The target is D,D-heptose 1,7-bisphosphate phosphatase from Lentisphaerota.

Target sequence: MRQRYVFLDRDDTLIVDKQYLREPAGIEFTPRALEGLQRLQAAGYGLVLVTNQSGIGRGLLTENDLAAVHARLRELLARQGLALDAIYYCPHHPQDGCRCRKPATGMLEQACRDFAVDIAQSVMIGDSEADIRMGRAFGLATIQLRLDDSRPNHGADYLAADLAEAADWLLKRPPSPHGKHAEG

Starting minibinder: MDLERLFDIITNILYVPEANRPAFFRRLARSFSDEEAREIAARLREYGLEELARDFERAFEEVRQ

The two are predicted to dock like this:
Amino acid sequence: MRQRYVFLDRDDTLIVDKQYLREPAGIEFTPRALEGLQRLQAAGYGLVLVTNQSGIGRGLLTENDLAAVHARLRELLARQGLALDAIYYCPHHPQDGCRCRKPATGMLEQACRDFAVDIAQSVMIGDSEADIRMGRAFGLATIQLRLDDSRPNHGADYLAADLAEAADWLLKRPPSPHGKHAEG
Amino acid sequence: MDLERLFDIITNILYVPEANRPAFFRRLARSFSDEEAREIAARLREYGLEELARDFERAFEEVRQ
């Protein structure tokens, strides 16, 4: 009973990066993000957010600040008929050596403990090298969002301008052959 | 299921809008064992959320058919 998921980054993937966002009012969706997620959800994907939030470890925002931002985010998504199954975040300073900060895979490992994830039919979508490296290390298909053409390709399976284009690619690709074979 | 994981699941249930609940509960039902589902339903009832618990149990029965 494993299921397919979209794991997505928050900043510069779902919402515009506001550098240590503390204020719920500062939420601004990236171009065509809502359209893309609506199509993926309608196709049966669960939606899970995975985000590095080092501002907490740096003392620039609190757990309560982040909770307020994420409560507002869920409210705004709900107005558009969208639901996140979960939000995972890493609160650590980059120098803490934790296992959850992307590109480490700890947040995806936790998601697989919480949900029956079909890794072969699931995807990581993000804008940064850390997102792509995490997704590849975990065996996910990877989509890099490139909001402008100047950004390098970090070795993702697909480059998309926005979440709607990412949805186009996902909904048109054939099913993974791994689901048909005993794994060695 | 450990208490932290159970709390996170209950929190996610409370944030999911009513219109999205059927699909979300089906994903939960496919993710959890019968024993885990009983733990989730019991915790919802402990919080006074009887209708949510019944809806969750119904989704679980449907997936198991």

Every structure and binding effect described here is a computational prediction, not a measurement.

The first candidate carries S31A, in the binder's second helix. The starting design has no reliable pose, so Ser31 has no contacts to read. Is predicted binding preserved, improved, or reduced? Reduced. The variant also lacks a reliable pose, so contacts cannot say why losing the hydroxyl hurts. Ser31 stays.

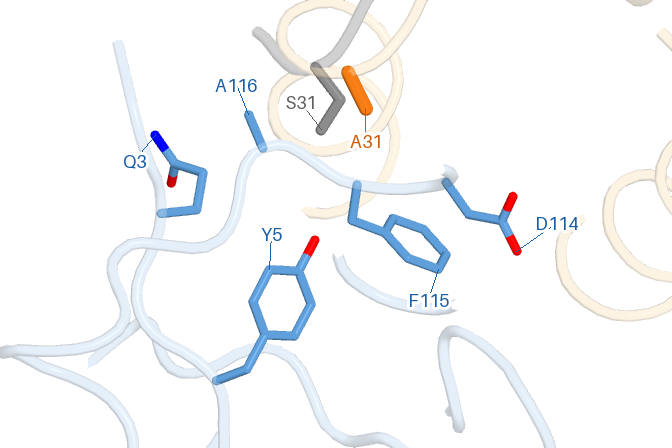
S31A near the target's Asp114, Phe115 and Ala116, with the old side chain gray, the new one orange and target residues blue. Throughout, dashed lines are the polar contacts of just the one model drawn; a bond that most other predictions lack is treated as absent in the text.

R30P changes the neighboring Arg30, which likewise has no known partner. Does it weaken or strengthen modelled binding? It strengthens it, and this becomes the working design. A credible pose emerges, with Pro30 just grazing the target's Met1 and Ala116. So light a touch explains little, but proline restricts the backbone and may shape the end of the helix to suit the target.

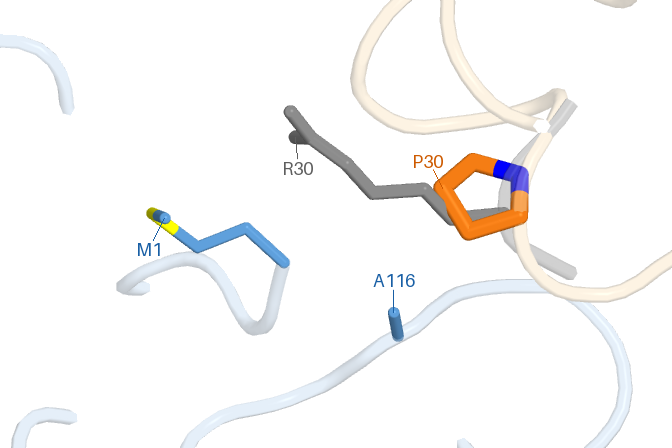
R30P with the target's Met1 and Ala116, the old binder laid onto the new pose.

In the working design, Ser31 hydrogen-bonds to the backbone of the target's Phe115 and Ala116 and rests against Phe115. Is the S31E variant predicted to strengthen or weaken binding? To weaken it greatly, and the pose becomes uncertain. Glutamate is longer, charged and unable to donate a side-chain hydrogen bond, probably a poor match for a spot so close to the target's backbone.

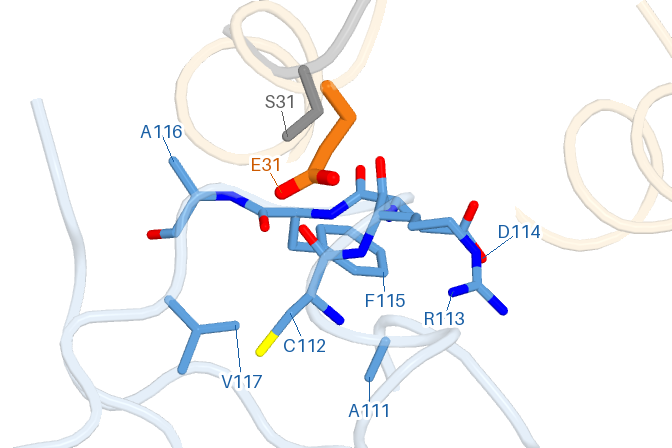
S31E laid onto the earlier pose, near the target's Asp114, Phe115 and Ala116.

S31G removes the side chain from the same serine beside Phe115 and Ala116. What does this do to predicted binding? It impairs it, leaving no dependable pose. Glycine cannot crowd anything, so small size alone seems insufficient. With alanine and glutamate also faring worse, the likely requirement is a compact side chain bearing a hydroxyl.

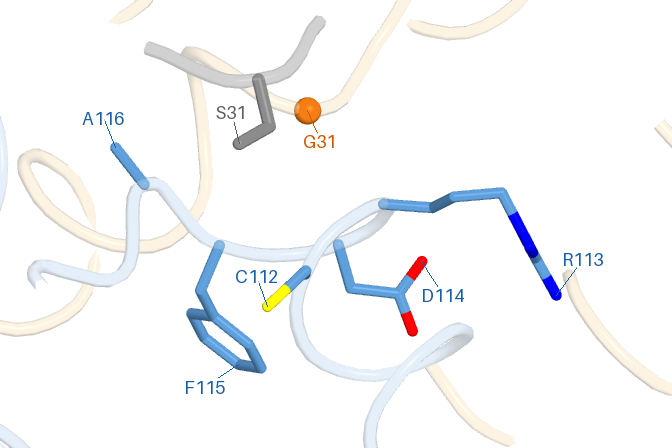
S31G beside the target's Asp114, Phe115 and Ala116.

Leu28, also in the binder's second helix, packs against the target's Phe115. Which better describes the L28K variant in the predictions, a stronger binder than the working design or a weaker one? A much weaker one, with no settled pose. Leucine offers the aromatic ring a branched nonpolar surface, whereas lysine probably brings a charge where it is costly to bury.

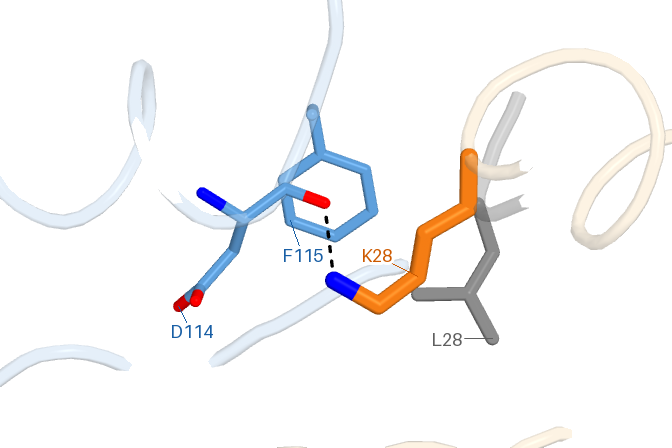
L28K next to the target's Asp114 and Phe115.

Near the start of that helix, Asn20 hydrogen-bonds to the target's Gln41 and the backbone of Gly81. Would you expect N20W to improve, impair, or maintain binding? It likely impairs it severely, and the binder can no longer be placed with confidence. Tryptophan's bulky ring presumably cannot reproduce the small amide's hydrogen bonds.

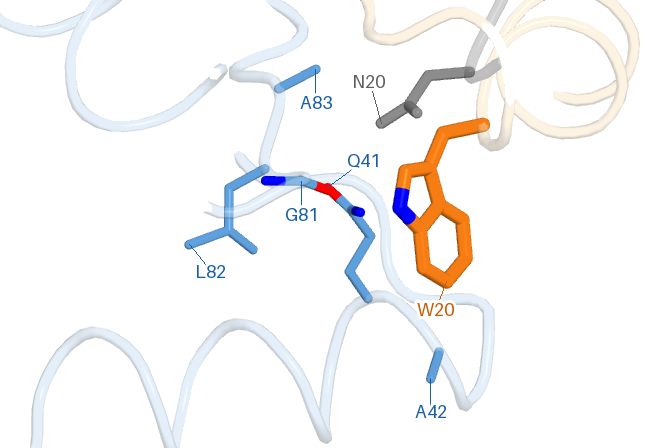
N20W near the target's Gln41, Gly81 and Ala83.

Asp8, in the binder's first helix, makes no consistent contact with the target. Is predicted binding preserved, improved, or reduced following D8R? Greatly improved, and the edit joins R30P in the working design. Arg8 lies against the target's Gln110 and forms a salt bridge with Asp114. The likely reason is that a long, positive side chain reaches an acid that aspartate would repel.

Other contacts adjust. The binder's Arg5 trades its salt bridge with Asp114 for a hydrogen bond to the backbone of Arg113, Ile9 settles against Asp114, and Pro30 against Met1. Its Asn12 loses hydrogen bonds to the target's Arg74 and the backbone of Asp85.

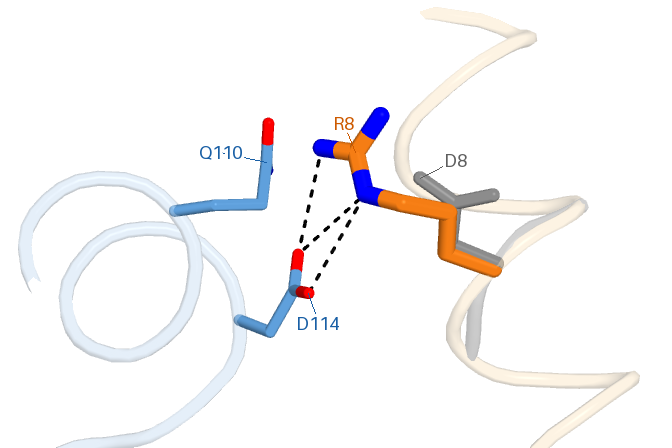
D8R with the target's Gln110 and Asp114, the old binder laid onto the new pose.

The binder's Asn20 now hydrogen-bonds to the backbone of the target's Gly81 and leans on Ala83. Does N20L weaken or strengthen computed binding? It weakens it sharply, and no trustworthy pose remains. Leucine is close to asparagine in size, so this result, together with tryptophan's, points to the missing amide more than to bulk.

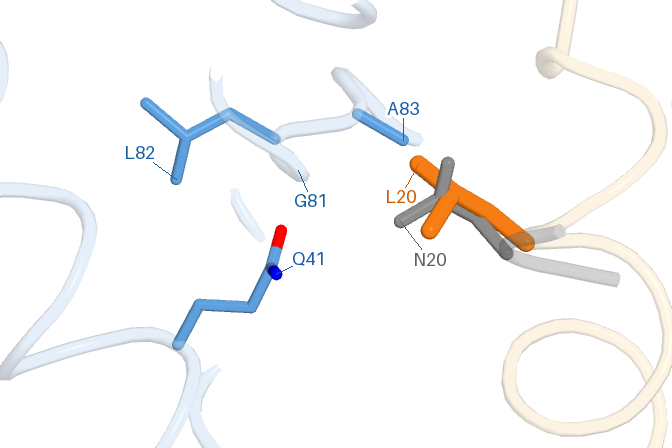
N20L laid onto the earlier pose, near the target's Gln41, Gly81 and Ala83.

Ile9, in the binder's first helix, packs against the target's Asp114. Is I9A predicted to strengthen or weaken binding? To weaken it considerably, with the pose left in doubt. Alanine is probably too short to keep that contact, and it may also give the binder's own helices less support.

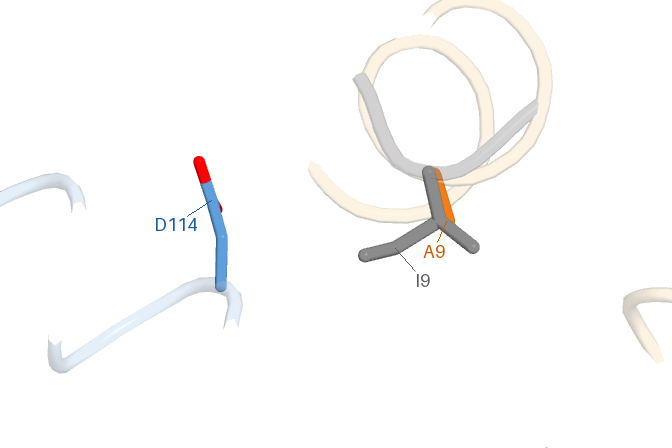
I9A laid onto the earlier pose, beside the target's Asp114.

Pro17 sits in the loop between the binder's first two helices, touching the target's Ala78 and Ala83. What does P17A do to modelled binding? It impairs it badly, and the variant finds no clear pose. Proline's ring likely both stiffens the loop and fits against these small nonpolar residues, and alanine does less of either.

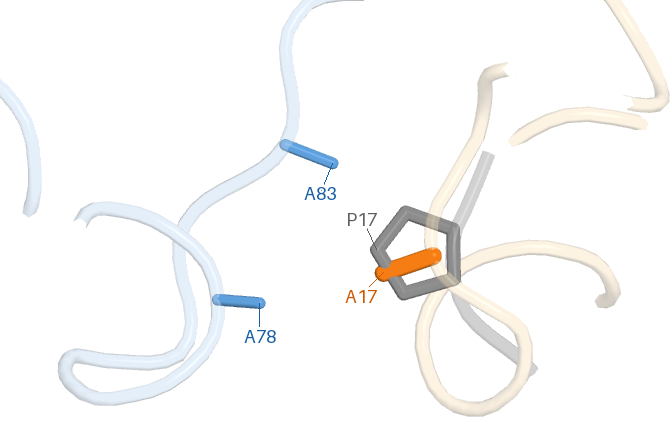
P17A laid onto the earlier pose, with the target's Ala78 and Ala83.

The binder's Asn12, in the first helix, rests against Ala86 on a strand of the target. Is the N12S variant expected to be a stronger binder than the working design, or a weaker one? A far weaker one, without a reliable pose. Serine is still polar but shorter, which suggests that this position needs asparagine's reach.

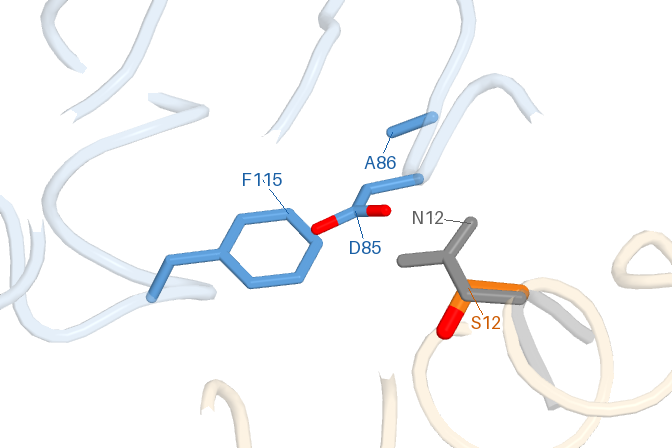
N12S laid onto the earlier pose, near the target's Asp85, Ala86 and Phe115.

The binder's Pro30 lies against the target's Met1. Would you estimate that P30L improves, impairs, or maintains binding? It likely impairs it heavily. Leu30 still touches Met1 and also reaches Gln3, so the contacts do not explain the drop. Proline's effect on the backbone may matter more than the surface it covers.

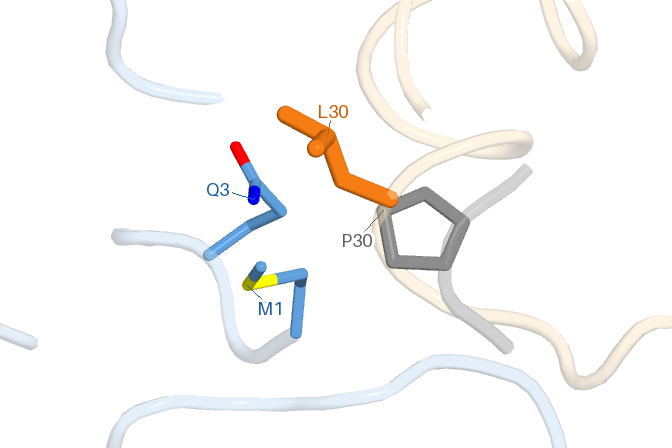
P30L with the target's Met1 and Gln3.

P30K gives the same position beside Met1 a flexible, positive side chain. Is predicted binding preserved, improved, or reduced? Greatly reduced, although Lys30 also meets Met1 and Gln3. Arginine, leucine and lysine all trail proline here despite their differing chemistry, which supports the idea that the ring's constraint is what helps. Pro30 stays.

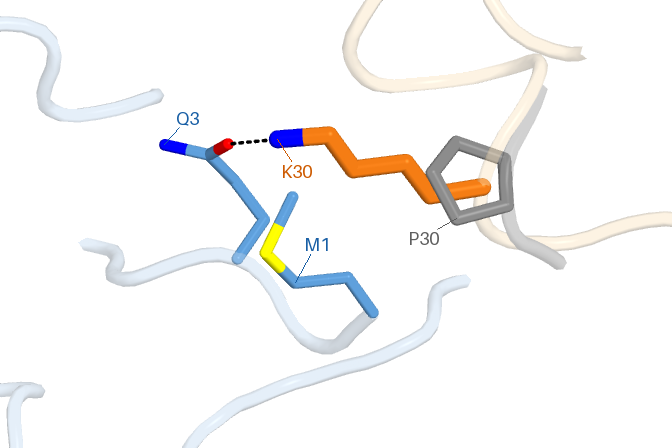
P30K with the target's Met1 and Gln3.

Ala42, in the binder's third helix, has no lasting contact with the target. Does A42G weaken or strengthen predicted binding? It strengthens it, and the working design now carries D8R/R30P/A42G. Gly42 has no steady partner either, so contacts at this position offer no explanation. Glycine usually makes a helix less stable, and any benefit is presumably indirect, perhaps through how the binder's helices settle together.

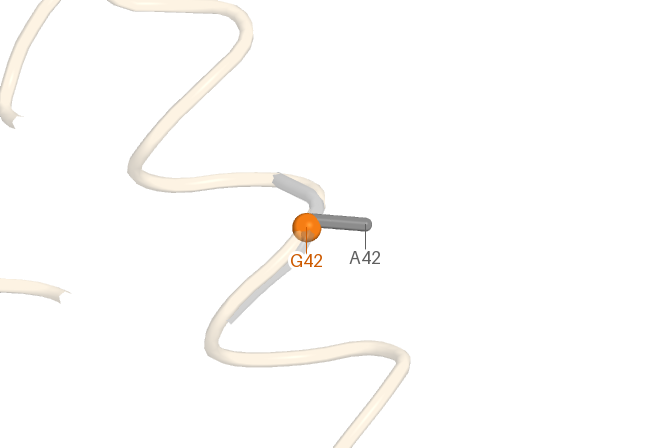
A42G, the old binder laid onto the new pose, with no target residue close enough to draw.

N20L is tried again in this new background, where Asn20 still hydrogen-bonds to the backbone of the target's Gly81. Is it predicted to strengthen or weaken binding this time? To weaken it greatly. The pose shifts, and Leu20 lands on the target's Arg74, Glu75 and Ala78. The binder's Val16 gains contact with Arg74, and Pro17 moves from Ala78 to Ala71 and Arg74, while Tyr15 leaves Arg74 and Arg27 leaves Gln3. The amide's bond to Gly81 appears to hold the binder in register, and the new packing does not make up for it.

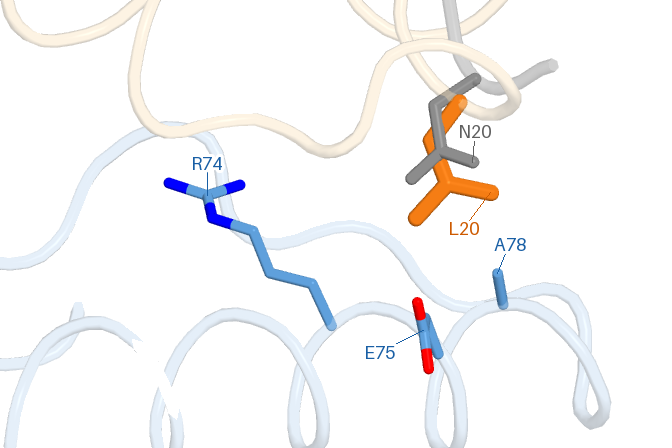
N20L with the target's Arg74, Glu75 and Ala78, the old binder laid onto the new pose.

In the working design, Arg5 of the first helix lies against the target's Asp114, forming a salt bridge with its side chain and a hydrogen bond to its backbone. What does R5H do to computed binding? It impairs it severely. The binder takes a different pose, with His5 hydrogen-bonded to the target's Glu63 and packed against Glu63 and Ala67. Histidine is shorter and mostly uncharged, so it probably cannot keep arginine's hold on Asp114.

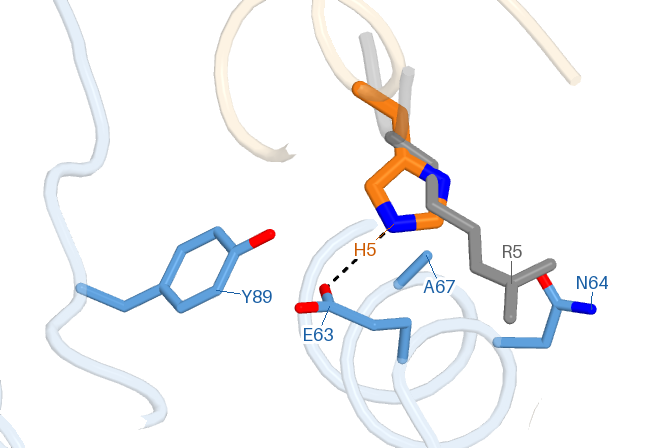
R5H near the target's Glu63, Asn64 and Ala67, the old binder laid onto the new pose.

The best design overall is D8R/R30P/A42G, which has a confidently modelled interface and is predicted to bind far better than the start.

Final sequence: MDLERLFRIITNILYVPEANRPAFFRRLAPSFSDEEAREIAGRLREYGLEELARDFERAFEEVRQ

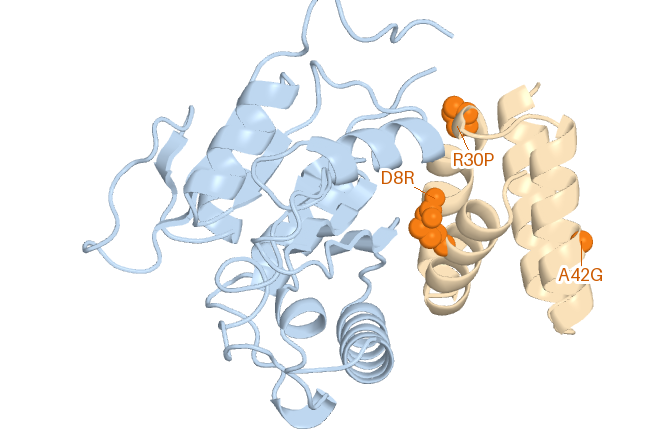
The final complex, with the target pale blue, the binder pale orange and the side chains that differ from the start as orange spheres.

The predictions favor a binder that meets the target's Asp114 with long, positive side chains, namely arginines at binder positions 5 and 8. Next door, the target's Phe115 suits a nonpolar leucine at 28 and a small serine at 31, which also hydrogen-bonds to the backbone of Ala116. At the other side of the interface, they favor asparagine at 20 for the backbone of Gly81, and proline at 17 against Ala78 and Gly81. Between these regions, asparagine at 12 reaches the target's Arg74 and the backbone of Asp85 in the final model. Proline at 30, which ends up against Gln3, isoleucine at 9 and glycine at 42 are also preferred, perhaps for their influence on the binder's shape.

Other binder residues contribute contacts but were never varied. Tyr15 lies along the target's Ala71, Arg74 and Glu75, Val16 touches Ala83, and Phe24 covers Ala83, Leu84 and Asp85. Arg27 forms a salt bridge with Asp85 while packing against Gln3, Tyr45 and Gly46.

The predictions argue against an acid at binder position 8, charged residues at 28 or 31, losing the hydroxyl at 31, and large nonpolar residues at 20. They also disfavor shortening the side chains at 5, 9 or 12 and replacing the proline at 17 or 30, even when the substitute touches more of the target.